Side-chain changes in a minibinder against a Flavisolibacter nicotianae UPF0158 family protein

This site on the UPF0158 family protein of Flavisolibacter nicotianae presents a mixed chemical problem. A binder must cover aromatic and methionine side chains while also accommodating both acidic and basic groups.

Target sequence: MTQIPQETVQEIADHLGMGFRVFLHRETWELVTYPNEDKSASFEPSMWKKEIKAVRKERDKYHEIEGMEPHDSFRIMEDFIATVNDLPLKDRLLRAIEQKKFFAHFKGHIDHSSVYRERWFQFRDQKMMVWVQEQLGRLA

Starting design, a helical 65-residue minibinder: MSEKVKKALDFFIENILDDFLYKAPPSKAEKKAFKKILDGLTPEEVEEFLKEIIEYIEKKKKENQ

Co-folded model of the target and the binder:
């Protein structure tokens, strides 16, 4: 079984959490990352030109580690809301995820409570780590 | 403000800054992304970028008072 360093697993997860595409070199385990233009309207390709070209030049030497899709992110929000004990907050969060721009509404309510904001970040980060580890296990 | 600086600012705020402000210390990935943004700007653009970031942070802190 291939043993990728935990620091590298964490770096993959962190980049995916920021909306980056992540490419893991099959032999060296070096990472090439750049923003996913589908996840950011403000993406400026000229800033990441070298990274984009490096992957394109040798695409067959990289595994792309996939980020979560909107439906995966939505399920994580639902799972988090299930852990919320503050019933007025829980109700606001449940209503928020039923609306357009559900992540923005959800985040708006979470940001008003430092305790729940910290719990949300920890919960989200833990779920991303599991998401990454499952993909890397399939490469072994 | 140039379009390049505006895009860099919006990207940093949208994808990096909120996590960075509330999750200390910054991750290795966040540090690399921040450095990459700065490396793509001229010194004058960096000054404008940093000024706008500081103003944004101060605005967010006032909203939480």

All structures and shifts in binding are computed predictions, unconfirmed by measurement. Each mutant is made from and compared with the current lead, initially the starting design. Changes always refer to binder residues.

1. D10N/E14M/N15Q/A29E alters three first-helix residues that graze the target, plus Ala29, which rests against target Asp14 and His15. The modelled interaction gets much weaker, and no reliable pose emerges. A carboxylate beside target Asp14 may be repelled, although that change is not isolated.

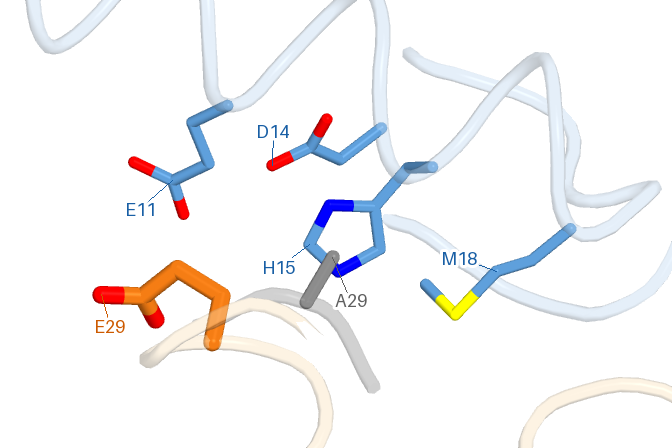
A29E near target Glu11, Asp14 and His15, with the old side chain gray, the new one orange and target residues blue. Here and below, any dashes link polar atoms that lie close in one sampled model; the text follows the consensus of the predictions, so the two can differ.

2. F11Y/K36M changes Phe11, which sits against target Phe20, Pro35 and Ser40, and Lys36, which lies on target Trp48 and pairs with Glu51. Predicted binding weakens greatly, leaving the placement uncertain. Either a buried hydroxyl or the loss of the salt bridge could be responsible.

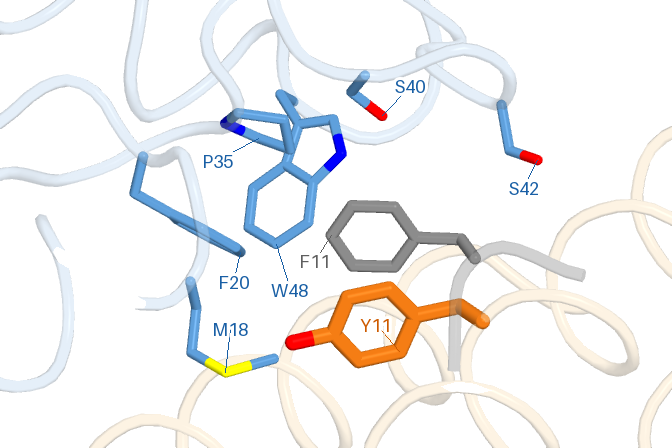
F11Y among target Phe20, Pro35 and Ser40.

3. D10L/F11S/D19K/S27K replaces the peripheral Asp10, the Phe11 ring, Asp19 (paired with target Arg124) and Ser27 (against target Asp14). The mutant is predicted to weaken binding and has no dependable pose. Lost aromatic packing and a reversed charge are plausible causes.

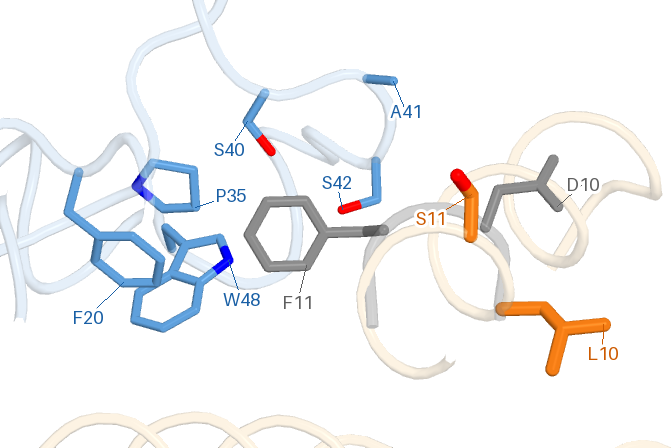
F11S and D10L with target Phe20, Pro35 and Ser42.

4. K4L changes a first-helix lysine lying against target Met47. The modelled interaction gets stronger, and this mutant becomes the current lead. Leucine touches both target Met47 and Glu44, probably offering their nonpolar atoms a better-fitting surface.

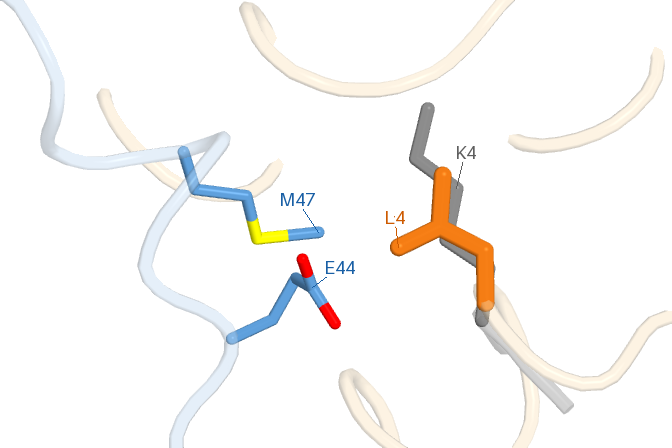
K4L beside target Glu44 and Met47.

5. L4Q/K36E replaces that leucine and the lysine paired with target Glu51. Binding is predicted to weaken sharply, with no trustworthy pose. Glutamine may pack less well, while the new glutamate could repel target Glu51.

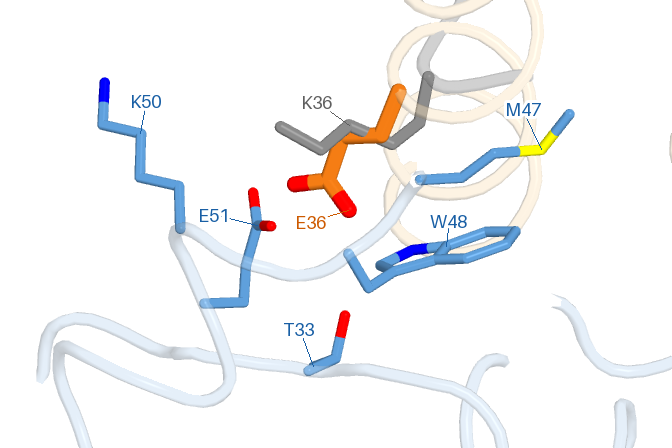
K36E, overlaid on the earlier design's pose, with target Trp48 and Glu51.

6. S27D changes the loop serine resting on target Asp14. The modelled interaction gets weaker. Aspartate keeps that contact, and binder Ala33 gains one with target Met18, but a larger side chain carrying like charge probably sits poorly against target Asp14.

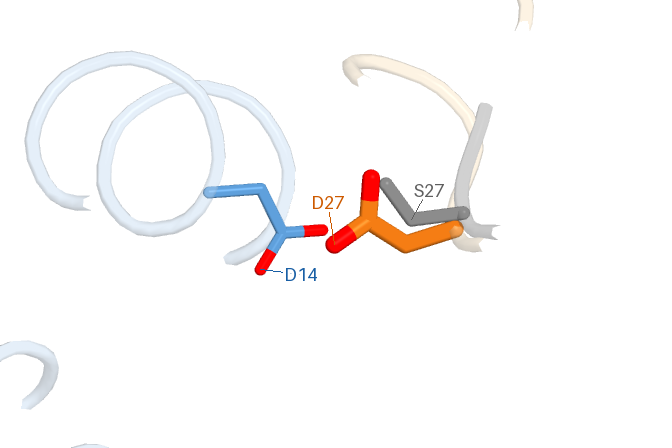
S27D beside target Asp14.

7. S27Q puts a neutral amide in place of the same serine next to target Asp14. Predicted binding becomes much weaker, and the binder cannot be placed reliably. Charge alone cannot explain both substitutions, which suggests that room here is limited.

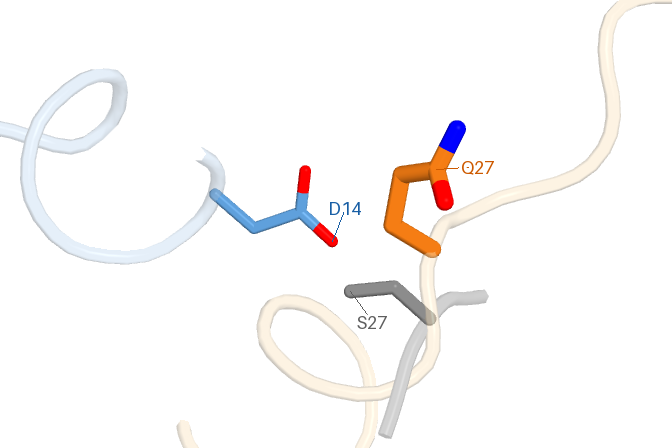
S27Q beside target Asp14.

8. F11M/A29L changes Phe11, whose neighbors now also include target Ser42 and Trp48, and Ala29, against target Asp14 and His15. The modelled interaction weakens greatly, without a settled pose. Methionine may substitute poorly for a flat ring, or leucine may crowd the alanine's site.

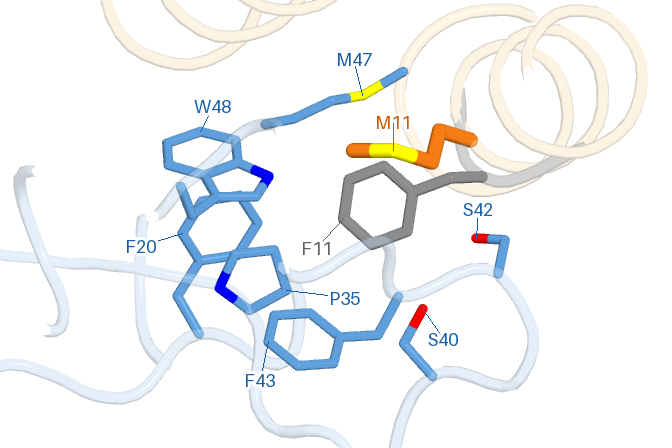
F11M among target Phe20, Pro35 and Trp48.

9. K7R/K23R exchanges two lysines: Lys7 pairs with target Glu44, and loop residue Lys23 with target Asp125, near Phe121 and Arg124. The pair is predicted to strengthen binding greatly and gives the new current lead. Both salt bridges persist, while Arg7 adds a hydrogen bond to the target's Phe43 backbone and Arg23 also bridges to target Asp14. The broad guanidinium groups probably reach more partners, though neither change can be credited alone.

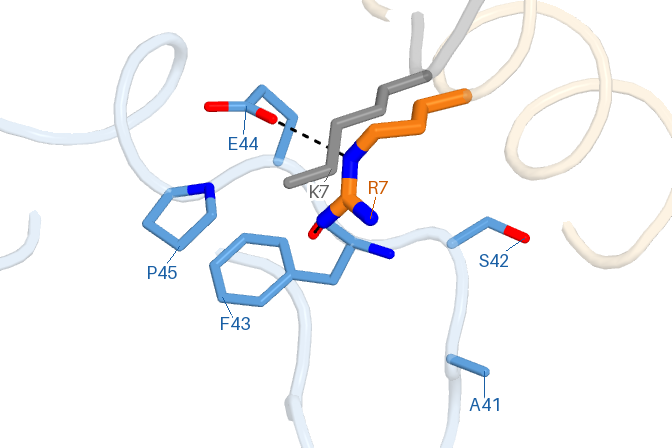
K7R with target Phe43 and Glu44.

10. Y22K replaces a first-helix tyrosine lying on target Glu118 and Phe121. The modelled interaction gets much weaker. Lysine still touches target Phe121 but sits near Arg117, so it may suffer repulsion without a compensating salt bridge.

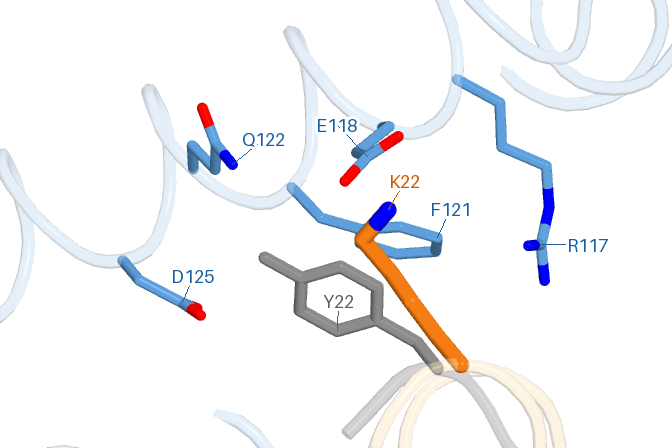
Y22K with target Arg117, Glu118 and Phe121.

11. L4I/F11Y/Y22I/R23N alters residues touching target Met47, Phe20, Phe121 and Asp125, respectively. Predicted binding weakens markedly, and no credible pose remains. Asparagine cannot retain the salt bridges of Arg23, but any of the reshaped packing residues could also contribute.

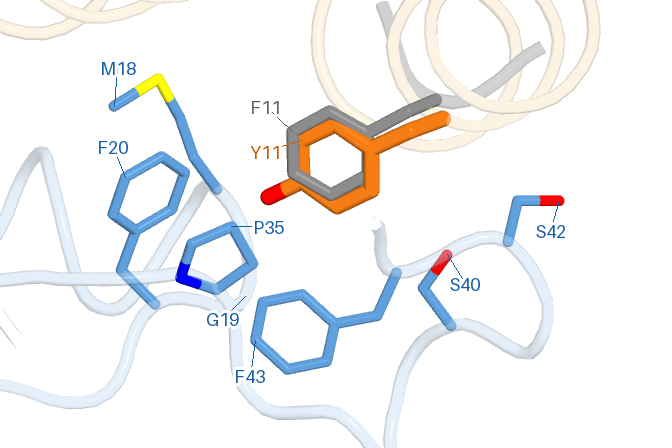
F11Y with target Phe20, Pro35 and Ser42.

12. D18E/Y22W enlarges Asp18, which bridges to target Lys107 and Arg117, and Tyr22, on target Glu118 and Phe121. The modelled interaction becomes far weaker. Tryptophan spreads across target Lys107, Asp111, Arg117 and Phe121, but Glu18 pairs only with target Lys107, and binder Arg23 loses target Asp14. Broader packing apparently fails to repay the lost charge pairs.

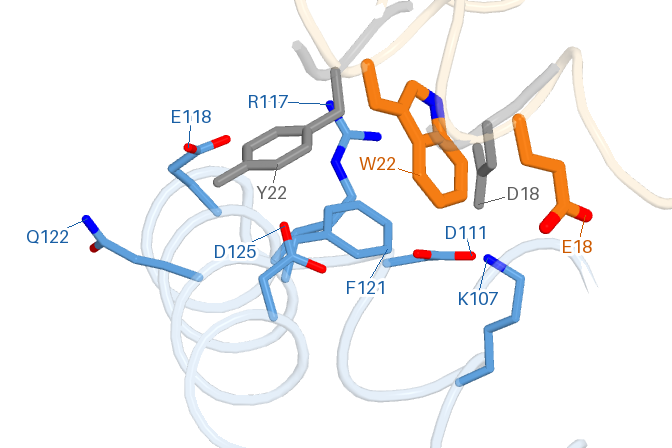
Y22W and D18E with target Lys107, Asp111, Arg117 and Phe121.

13. F11V/K36S shortens the ring against target Phe20 and Pro35 and the lysine paired with target Glu51. This is predicted to weaken binding substantially. Both new residues touch target Trp48, but valine misses target Phe20 and Pro35, and serine forms no salt bridge. New contacts along the first helix seem insufficient to compensate.

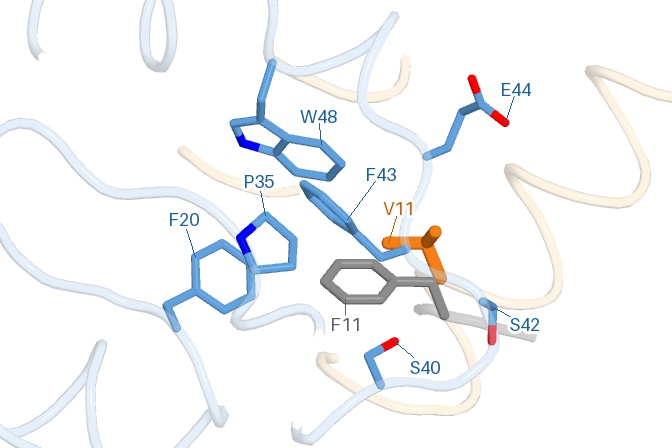
F11V with target Phe20, Pro35, Ser42 and Trp48.

14. L4K/K28P changes Leu4, against target Glu44 and Met47, and Lys28, paired with target Glu11. The modelled interaction gets much weaker, with the pose unresolved. Besides undoing the earlier leucine gain, the mutant removes a salt-bridging group, and proline may disturb the second helix.

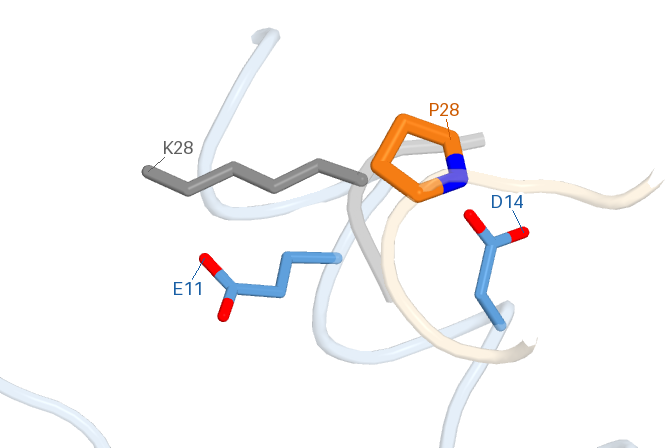
K28P near target Glu11 and Asp14.

15. N64L changes a third-helix residue with no persistent target contact. Predicted binding weakens. Leucine reaches target Asp111, while binder Asp18 and Ala33 lose contact with target Phe121 and Met18, respectively. The binder may shift, but the contacts offer no clear explanation.

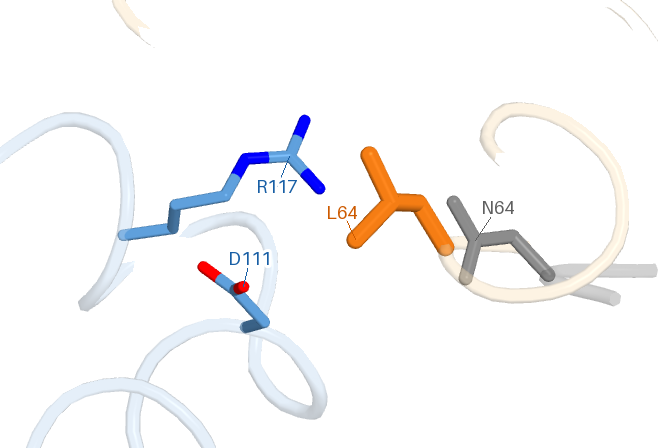
N64L with target Asp111 and Arg117.

16. A33V enlarges a second-helix alanine against target Met18 and Phe20. The modelled interaction weakens sharply. Valine keeps both neighbors, yet binder Asp18 loses its bridges to target Lys107 and Arg117. Extra bulk here plausibly levers another part of the interface apart.

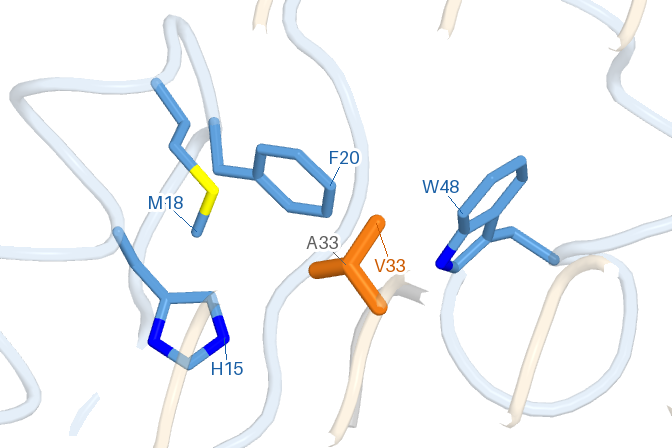
A33V beside target Met18 and Phe20.

17. A8S/L17A/Y22R/E30A changes Ala8, which grazes target Met47; Leu17, which lacks a steady partner; Tyr22, on target Glu118 and Phe121; and Glu30, on target Met18. The mutant is predicted to strengthen binding and becomes the current lead. Arg22 retains target Phe121 and pairs with Asp125, despite nearby Arg124. Binder Asn15 gains hydrogen bonds to the target backbone at Met18 and Lys39. These gains may outweigh lost bridges to target Arg117 and Arg124, but the individual changes are not separated.

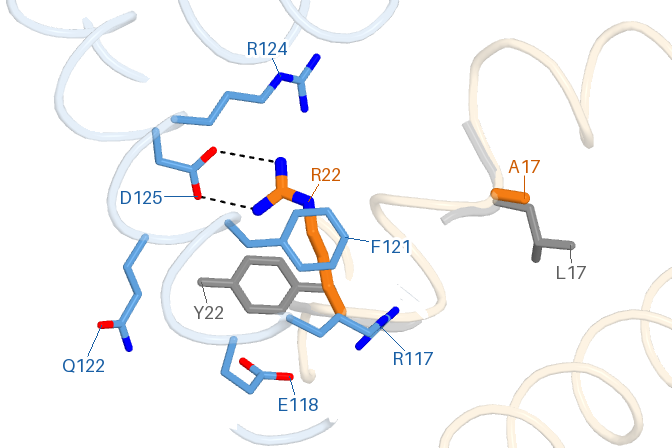
Y22R and L17A with target Phe121, Arg124 and Asp125.

18. E14Q/L21T/K32I/I37Y replaces two residues at the fringe of the interface, along with Lys32, paired with target Glu11, and Ile37, on target Met47. The modelled interaction gets much weaker. Thr21 and Tyr37 hydrogen-bond to target Arg117 and Ser42, respectively, but the Lys32 bridge disappears, binder Leu4 leaves target Met47, and binder Phe11 leaves target Trp48. Those losses probably outweigh the new polar contacts.

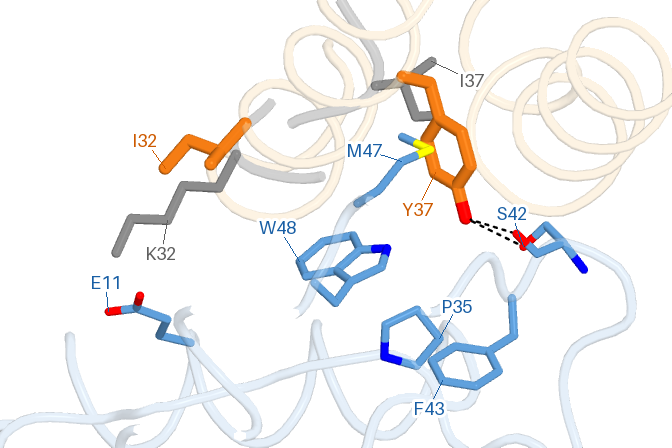
I37Y and K32I with target Glu11, Ser42 and Met47.

The best design overall is mutant 17, which carries K4L/K7R/A8S/L17A/Y22R/K23R/E30A and is predicted to bind much more strongly than the starting design.

Final sequence: MSELVKRSLDFFIENIADDFLRRAPPSKAAKKAFKKILDGLTPEEVEEFLKEIIEYIEKKKKENQ

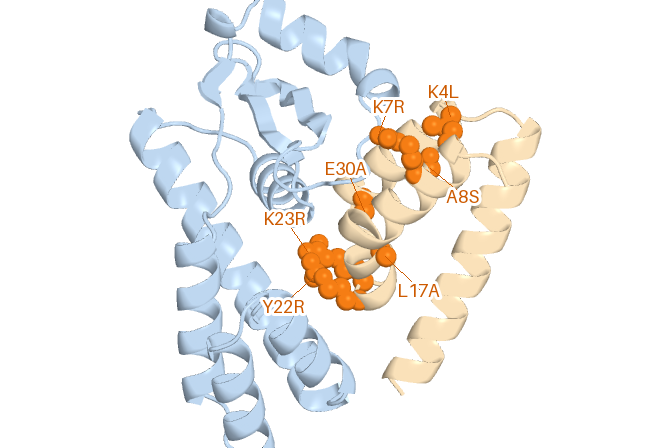
The final complex, with the target pale blue, the binder pale orange and side chains that differ from the start as orange spheres.

Against this target, the predictions favor closely fitted nonpolar packing supported by well-placed charges. Binder Leu4 covers target Met47, and binder Phe11 lies among target Phe20, Pro35 and Trp48. Every mutant lacking Phe11 weakens predicted binding, though each also carries other changes. Small residues are favored at binder positions 27 and 33, and probably at 29.

For the target's acidic groups, the predictions favor long basic side chains: binder Arg7 for target Glu44, Arg23 for Asp14 and Asp125, Arg22 for Asp125, Lys28 and Lys32 for Glu11, and Lys36 for Glu51. Binder Asp18 supplies the opposite charge to target Lys107. Support for these pairings comes from combined changes, and positive charge alone is insufficient, as lysine at position 22 shows. The predictions argue against enlarging the small residues, placing acids beside target Asp14 or Glu51, and accepting extra contacts that displace the central packing.